# Side-chain replacements in a minibinder for Spore-associated protein A

The starting design is a helical, 68-residue minibinder modelled against a largely β-strand face of Spore-associated protein A from Streptosporangiales. Every structure here is computed, and every effect on binding is a prediction rather than a measurement.

Target sequence: MGKVRRTAALALGMAATLAGSVALSSPAMAASSPVEACGGGSYHVIDQAGLGKYATVYLLYNGSTNCVVTWKKAPYAGGTMRISGYLEVPAINKIDSDAGNYRYYAGPVKFSAAGKCIRWGGSYGLSDPFITYHSPLGHCG

Starting binder: DKEFIKIIKKIYKKLKKQGLDPDRIAIIIFILLREVGYKDKKIIEEIFKGLDKEVAKKLKELFKRYIQ

The two are predicted to dock like this:
């Protein structure tokens, strides 16, 4: 399993060390939009689902690659919360996810699924609240 | 690790009470287990002990599909 990197992710492993020159991971400049979180370019939102008042799970597409981002809403953006997003392509036995204690968003979770059906979703919180979305199988084209 | 198991079991009970179908419950638990990296067989076994038959079946299918 390859290591998934997040622009918003703090350098968690290194930041935990006591000798750690806690490098402030500069990515305080979190992406300003779900499109930017997915890498910009021709990404555009093709579906979305709310996680209550707290966040929106976005499904984006750029013509070849699907991307999932779970984006926190104001005023909850900026506070740390466990959030997650995932993308699943059952036909090729592929799934990926991002979960962690994030201030702004989880993701991007992305890989090619052209011509294949996907499931996608995400969550906000873990205990109180715990709100989740799980799509039906879809977006098959 | 004991705390993670307790959290999963709490989530499972809440999801059952909400009436979520076994597929949804299974994928939720699977994603949470990905968070810990599937690193402890004992944790996995303990979580399976507490699951309904249908949820356990669906979760096994996810492991088969994605962890081979």
């Amino acid at each position: 399993m390859g290591k998934v990197r997040r622009t918003a992710a703090l350098a968690l492993g290194m930041a935990a060390t006591l000798a750690g020159s806690v490098a402030l991971s500069s990515p305080a400049m979190a992406a300003s939009s779900p499109v930017e979180a997915c890498g910009g370019g021709s990404y555009h939102v093709i579906d979305q689902a709310g996680l209550g008042k707290y966040a929106t799970v976005y499904l984006l597409y750029n013509g070849s690659t699907n991307c999932v981002v779970t984006w926190k809403k104001a005023p909850y953006a900026g506070g740390t919360m466990r959030i997650s997003g995932y993308l699943e392509v059952p036909a090729i036995n592929k799934i990926d996810s991002d979960a962690g204690n994030y201030r702004y968003y989880a993701g991007p979770v992305k890989f090619s699924a052209a011509g294949k059906c996907i499931r996608w979703g995400g969550s906000y919180g873990l205990s109180d609240p715990f709100i989740t979305y799980h799509s039906p199988l879809g977006h098959c084209g | 690790d004991k705390e993670f198991i307790k959290i999963i079991k709490k989530i499972y009970k809440k999801l059952k009470k909400q009436g979520l179908d076994p597929d949804r419950i299974a994928i939720i638990i699977f994603i949470l287990l990905r968070e810990v990296g599937y690193k402890d067989k004992k944790i996995i076994e303990e979580i399976f002990k507490g699951l309904d038959k249908e949820v356990a079946k669906k979760l096994k299918e996810l492991f088969k599909r994605y962890i081979q």

The binder's helix 2 lies across the target's strands, meeting Y86, I95 and H134 with hydrophobic side chains and R82 and D96 with charged ones. Helix 1 rests against the target's L126, D128 and F130, while helix 4 reaches its E88 and the stretch from P90 to I95.

Each trial modifies the best design so far. Replaced residues always belong to the binder, and their contact partners to the target.

## Trial 1: R24→V, F30→I, R34→T

All three sit in helix 2. R24 grazes H134, F30 packs against I95, and R34 forms a salt bridge with D96 and a hydrogen bond with S97. Where does this variant stand against the starting design in predicted binding?

Result: Far behind, with no reliable placement on the target. Threonine cannot keep the salt bridge, and three new β-branched residues may strain the helix, but their effects cannot be separated.

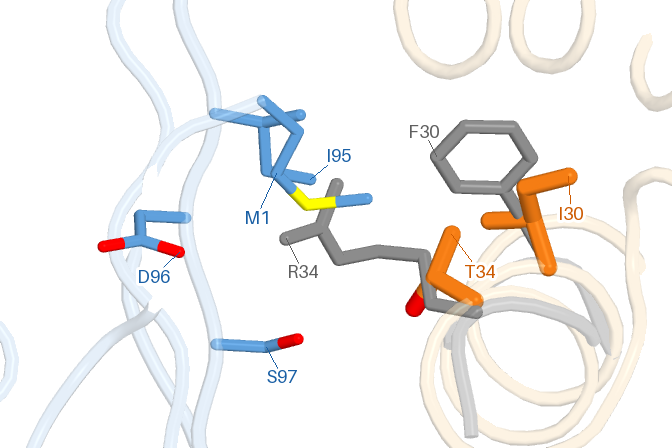
R34→T and F30→I near target I95, D96 and S97, with the designs superimposed, old side chains gray, new ones orange and target residues blue. These views use one predicted model apiece and draw its polar contacts as dashes; only those that persist from model to model count as bonds in the text.

## Trial 2: I7→A, K14→E, R34→K

In helix 1, I7 packs against L126 and K14 pairs with D128. R34 holds D96 and S97. Are these replacements worth making?

Result: Probably not; binding is predicted to fall, and the binder's position becomes uncertain. Alanine offers less hydrophobic surface, and glutamate may repel D128.

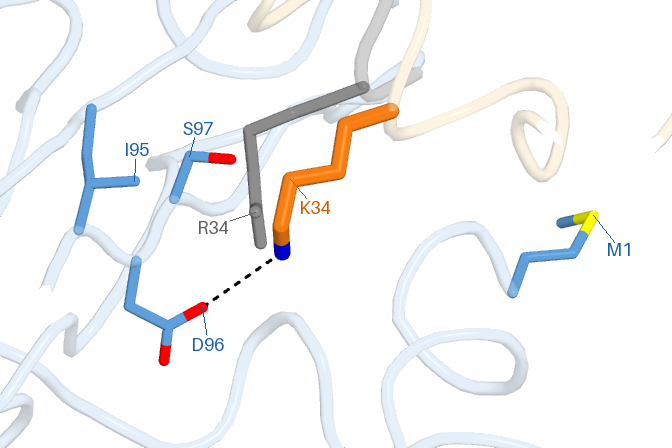
R34→K beside target I95, D96 and S97.

## Trial 3: F30→L, R34→K, Y66→N

F30 and R34 contact the strand from I95 to S97. Y66, in helix 4, hydrogen-bonds to E88 and packs against it, N93, K94 and I95. Does predicted affinity go up or down?

Result: Sharply down, without a dependable binding mode. Shrinking two aromatic residues around I95 may remove too much packing, though no single replacement can be blamed.

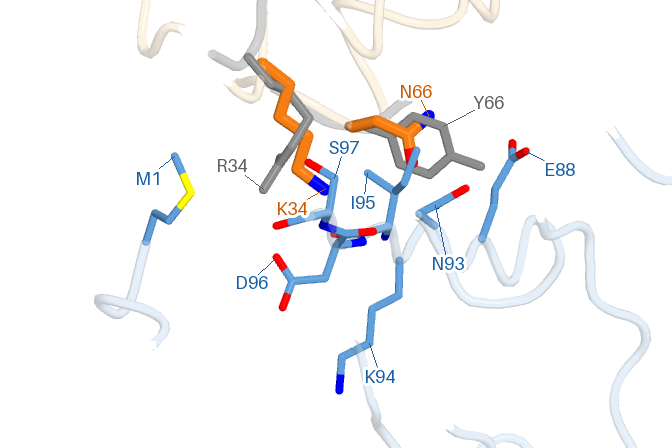
Y66→N and R34→K near target E88 and N93 to S97, with the designs superimposed.

## Trial 4: L62→Y

L62, in helix 4, only brushes E88. Does tyrosine damage the interface?

Result: No, predicted binding holds about level. The ring just skims E88 and R119, apparently too lightly to matter, so leucine stays.

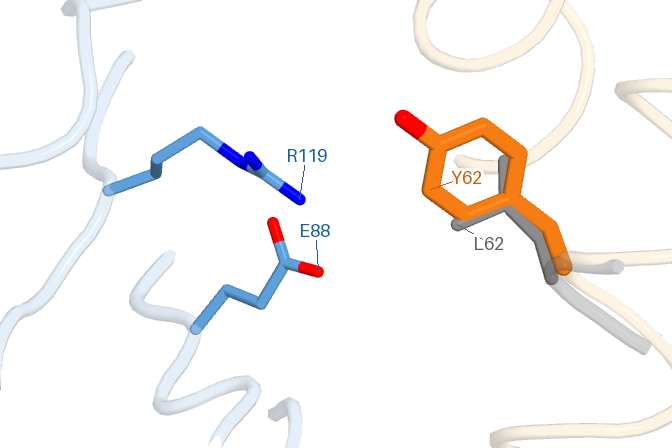
L62→Y beside target E88 and R119.

## Trial 5: F30→M, R34→A

F30 covers I95, and R34 bonds to D96 and S97. Is there a binding penalty?

Result: Yes, a penalty is predicted, and the complex is no longer well defined. Alanine can form neither of arginine's bonds, and flexible methionine may cover I95 less well than a ring.

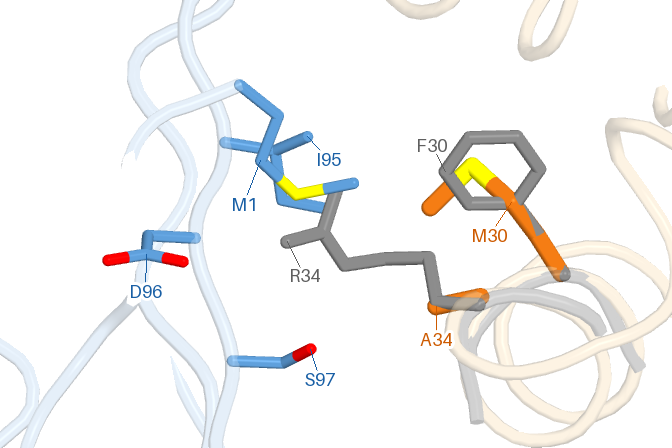
R34→A and F30→M near target I95, D96 and S97, with the designs superimposed.

## Trial 6: L15→F

L15, in helix 1, lightly touches F130. How does the variant compare with the best design so far?

Result: It is predicted to bind far more weakly and has no trustworthy placement. So light a contact does not explain the loss; the ring may crowd the interface or the binder's own helices.

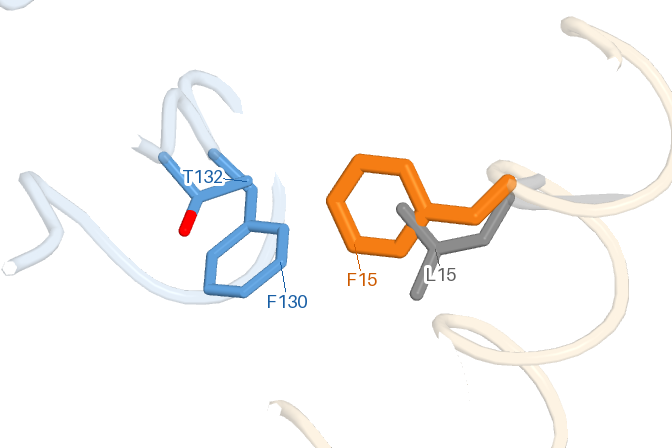
L15→F near target F130 and T132, with the designs superimposed.

## Trial 7: I27→E, R34→Q, Y66→K

I27, in helix 2, packs against Y86 and H134. R34 pairs with D96, and Y66 spans E88 and N93 to I95. Is this combination worthwhile?

Result: Probably not; weaker binding is expected, and the docking is uncertain. Charges replace two packing residues while glutamine gives up the salt bridge, and any of these could contribute.

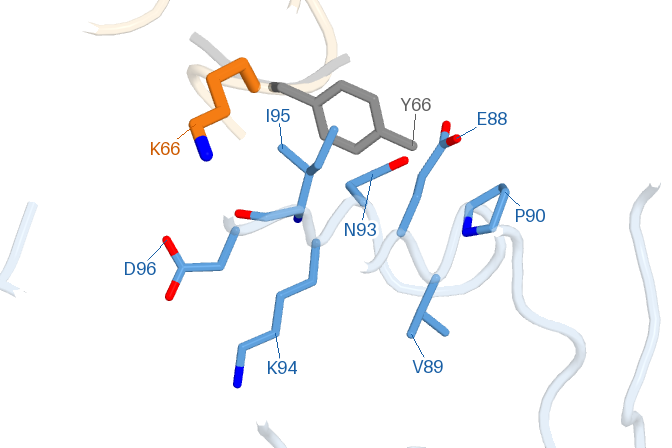
Y66→K near target E88, N93, K94 and I95, with the designs superimposed.

## Trial 8: K14→I, I28→R

K14 forms a salt bridge with D128, and I28, in helix 2, packs against F130 and H134. Which way does predicted affinity move?

Result: Steeply down, with no convincing bound arrangement. The lost charge pair, a poor fit for the long arginine, or both could be responsible. The starting design remains the best design so far.

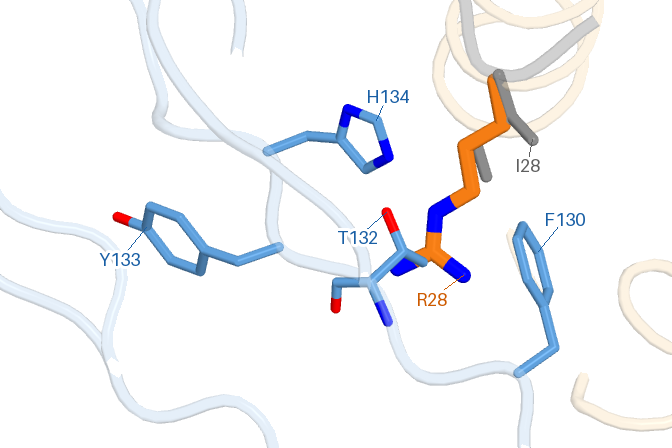
I28→R near target F130, T132 and H134, with the designs superimposed.

## Trial 9: I28→E

Here I28, lying against F130 and H134, is replaced alone. Does glutamate harm the interface?

Result: No, a large gain in binding is predicted, and I28→E is carried forward. E28 packs against T132 and H134 and hydrogen-bonds to H134, suggesting that this spot suits a polar acceptor.

The binder also shifts. Its K14 and L15 now pack against F130, and its Q18 hydrogen-bonds to that residue's backbone. In helix 4, Y66 leaves E88 and R65 loses its hydrogen bond to N93. The gain may owe something to this whole rearrangement.

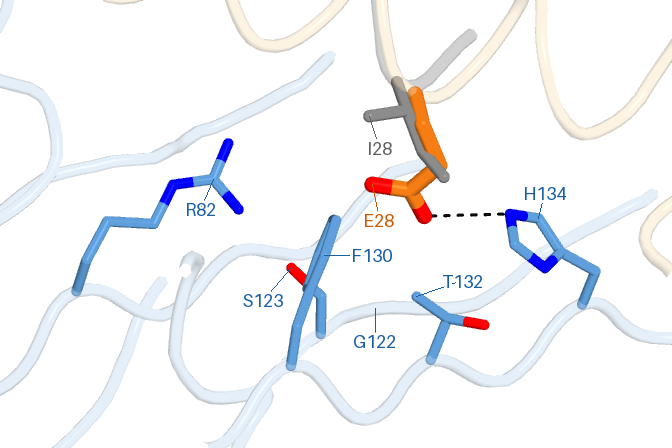
I28→E near target F130, T132 and H134, with the designs superimposed.

## Trial 10: I27→F

I27 now packs against Y86 and I95. Does phenylalanine carry a binding cost?

Result: Yes, a cost is predicted. The ring adds contacts with E88 and H134, but the binder moves, parting K14 from F130 and D23 from R119. The extra bulk probably disturbs the fit elsewhere.

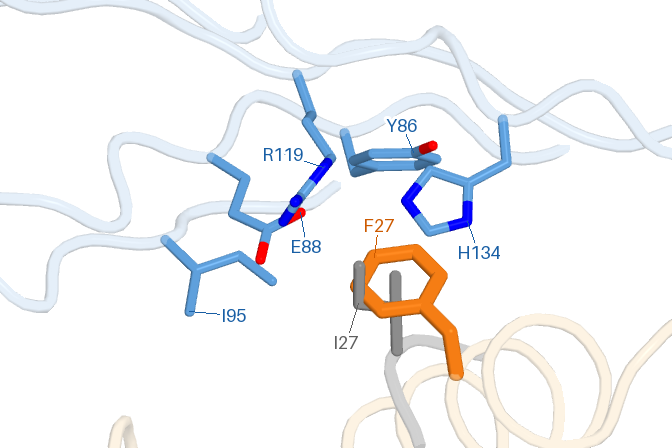
I27→F among target Y86, E88, I95, R119 and H134.

## Trial 11: I27→W

The same isoleucine, against Y86 and I95, becomes tryptophan. Where does this leave predicted binding?

Result: Far behind the best design so far. W27 touches the same residues as phenylalanine and even hydrogen-bonds to Y86. Yet the binder shifts again, with the same losses plus Q18's bond to F130. A larger ring bringing a larger penalty suggests limited room.

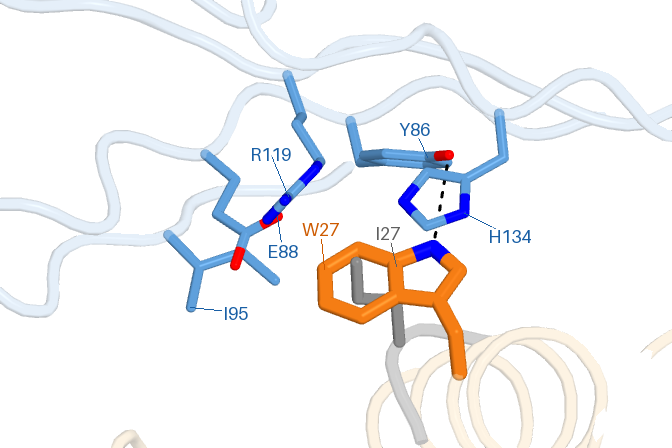
I27→W among target Y86, E88, I95, R119 and H134.

## Trial 12: L20→F, E28→R

L20, in the loop after helix 1, packs against H134. E28 rests on T132 and hydrogen-bonds to H134. Is this pair worth adopting?

Result: Probably not; predicted binding falls heavily, and the binder finds no clear seat. Arginine cannot accept a hydrogen bond as glutamate does. Both R28 variants fare badly, although each carries another replacement.

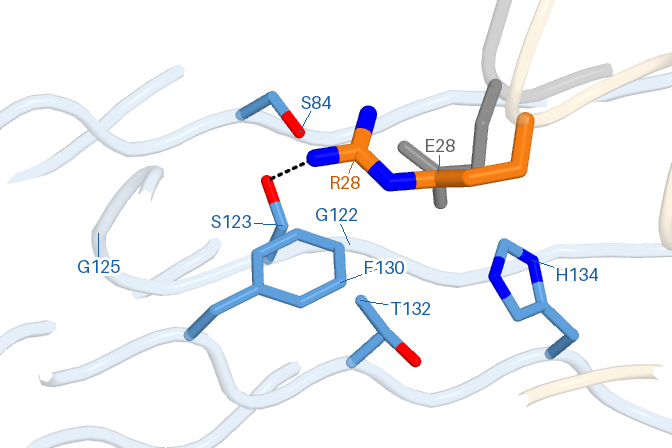
E28→R near target F130, T132 and H134.

## Trial 13: D23→N, R34→K, E35→Y

In helix 2, D23 pairs with R119, and R34 bonds to D96 and S97. E35 forms a salt bridge with R82 and packs against it, A99 and G100. Does predicted affinity rise or fall?

Result: It falls a long way. N23 makes no lasting contact, and Y35 keeps A99 and G100 but loses R82. K34 retains D96 and the S97 backbone, but drops the other bond to S97 and approaches the positive R6. Poorer charge matching is a plausible cause.

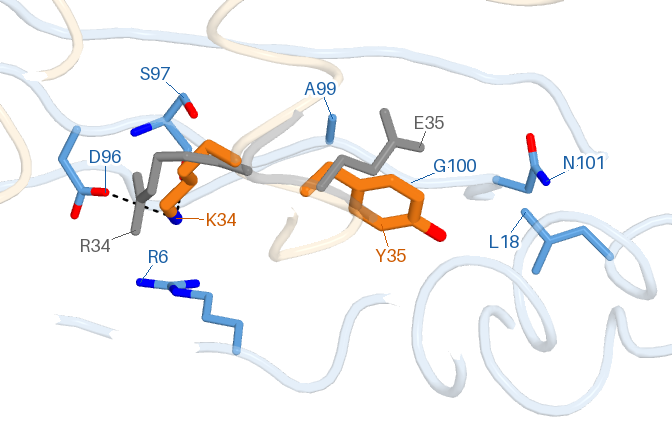
E35→Y and R34→K near target R6, D96, S97, A99 and G100.

## Trial 14: D23→T, Y66→N

D23 pairs with R119, while Y66 now has no stable partner. Do these replacements damage the interface?

Result: No, binding is predicted to improve, and both are kept. T23 only grazes R119, so that salt bridge appears dispensable. N66 hydrogen-bonds to the backbone of N93 and I95 and packs against K94 and I95, while the binder's R65 gains a bond to the I92 backbone.

A short amide suits exposed backbone and may explain the gain, though it is not tested alone. Y66→N also appears in trial 3, but there it has different companions and replaces a well-engaged tyrosine.

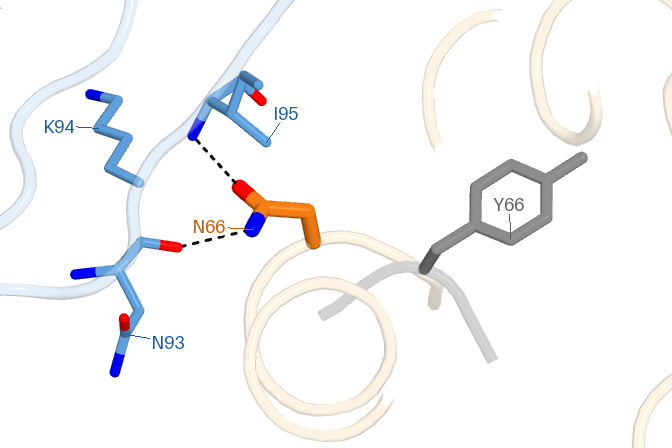
Y66→N beside target N93, K94 and I95.

## Trial 15: L62→Y

In the best design so far, L62 packs against I95. Is there any penalty for tyrosine in this setting?

Result: None is predicted, and no bonus either, so leucine stays. Y62 hydrogen-bonds to E88 and packs against it, N93 and I95. The binder's K58 loses both its salt bridge with E88 and its unfavorable approach to R119, so the changes may cancel.

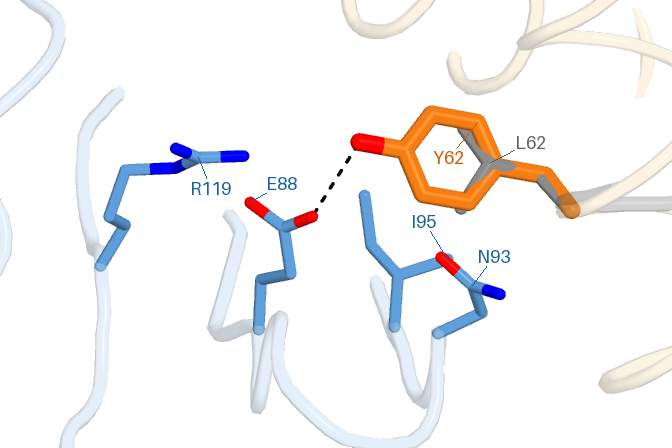
L62→Y among target E88, N93, I95 and R119.

## Trial 16: L20→Q, E28→N, R65→G

L20 brushes T132 and H134, while E28 packs against both and bonds to H134. R65, in helix 4, bonds to the I92 backbone and lies along N93 and K94. How does this variant compare?

Result: It falls behind in predicted binding. Q20 gains a hydrogen bond to T132, but N28 keeps only its bond to H134, and G65 scarcely reaches N93. The binder's Q18 also releases F130. Lost packing and glycine's weak helix preference may both contribute.

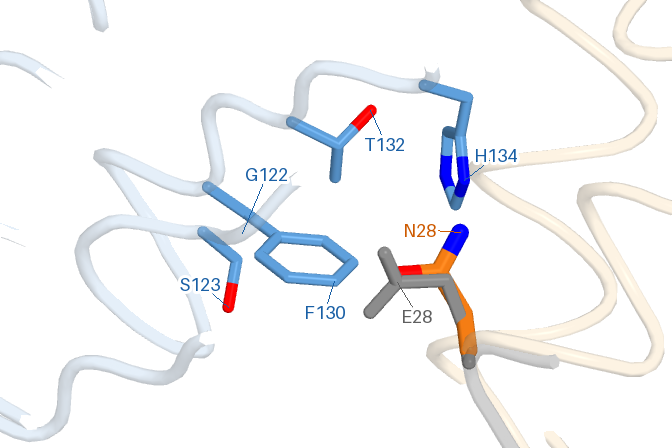
E28→N near target F130, T132 and H134.

## Trial 17: R24→A, V55→T, E61→K

R24 packs against H134 but lies near the positive R119. In helix 4, V55 has no persistent contact and E61 grazes N93. Are these replacements worth making?

Result: Probably, yes; a gain in binding is predicted, and all three are kept. A24 still touches H134, K61 packs against N93, and T55 has no steady partner. Relief of the repulsion with R119 is a reasonable explanation, but no variant isolates it.

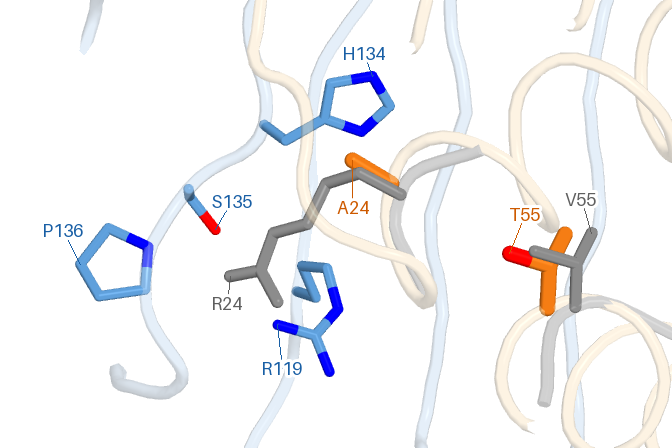
R24→A and V55→T, shown with target R119, H134, S135 and P136.

## What this target wants from a binder

The best design overall comes from trial 17 and carries D23→T, R24→A, I28→E, V55→T, E61→K and Y66→N. Its interface is confidently modelled, and it is predicted to bind far better than the starting design.

Final binder: DKEFIKIIKKIYKKLKKQGLDPTAIAIEIFILLREVGYKDKKIIEEIFKGLDKETAKKLKKLFKRNIQ

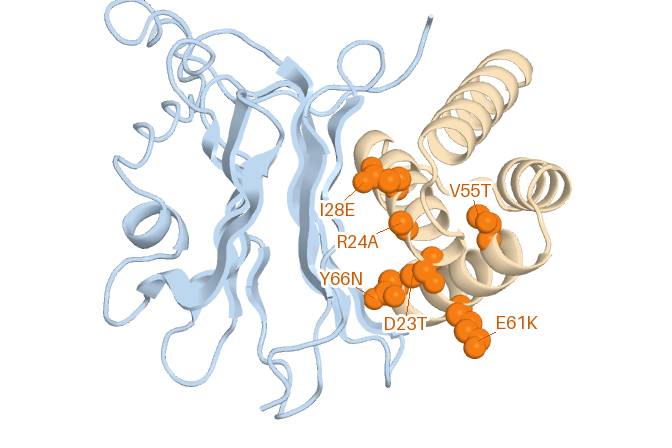
The final complex, with the target pale blue, the binder pale orange and side chains that differ from the start as orange spheres.

The predictions favor a hydrophobic center of modest bulk. The binder's I27, F30, I31 and L62 cover the target's Y86 and I95, while its I11, L15 and L32 meet L126 and F130.

Around that center, they favor matched polar groups. The best-supported choice is glutamate at binder position 28, against the target's T132 and H134. The binder's R34 and E35 pair with D96 and R82, though neither is tested alone. Its K14, Q18, R65 and N66 hydrogen-bond to target backbone, and a small, neutral residue at 24 appears to suit the neighborhood of R119.

The predictions argue against large rings at binder position 27, phenylalanine at 15 and, less certainly, arginine at 28. Extra local contacts, as with tyrosine at 62 or tryptophan at 27, bring no predicted benefit when other parts of the interface give way.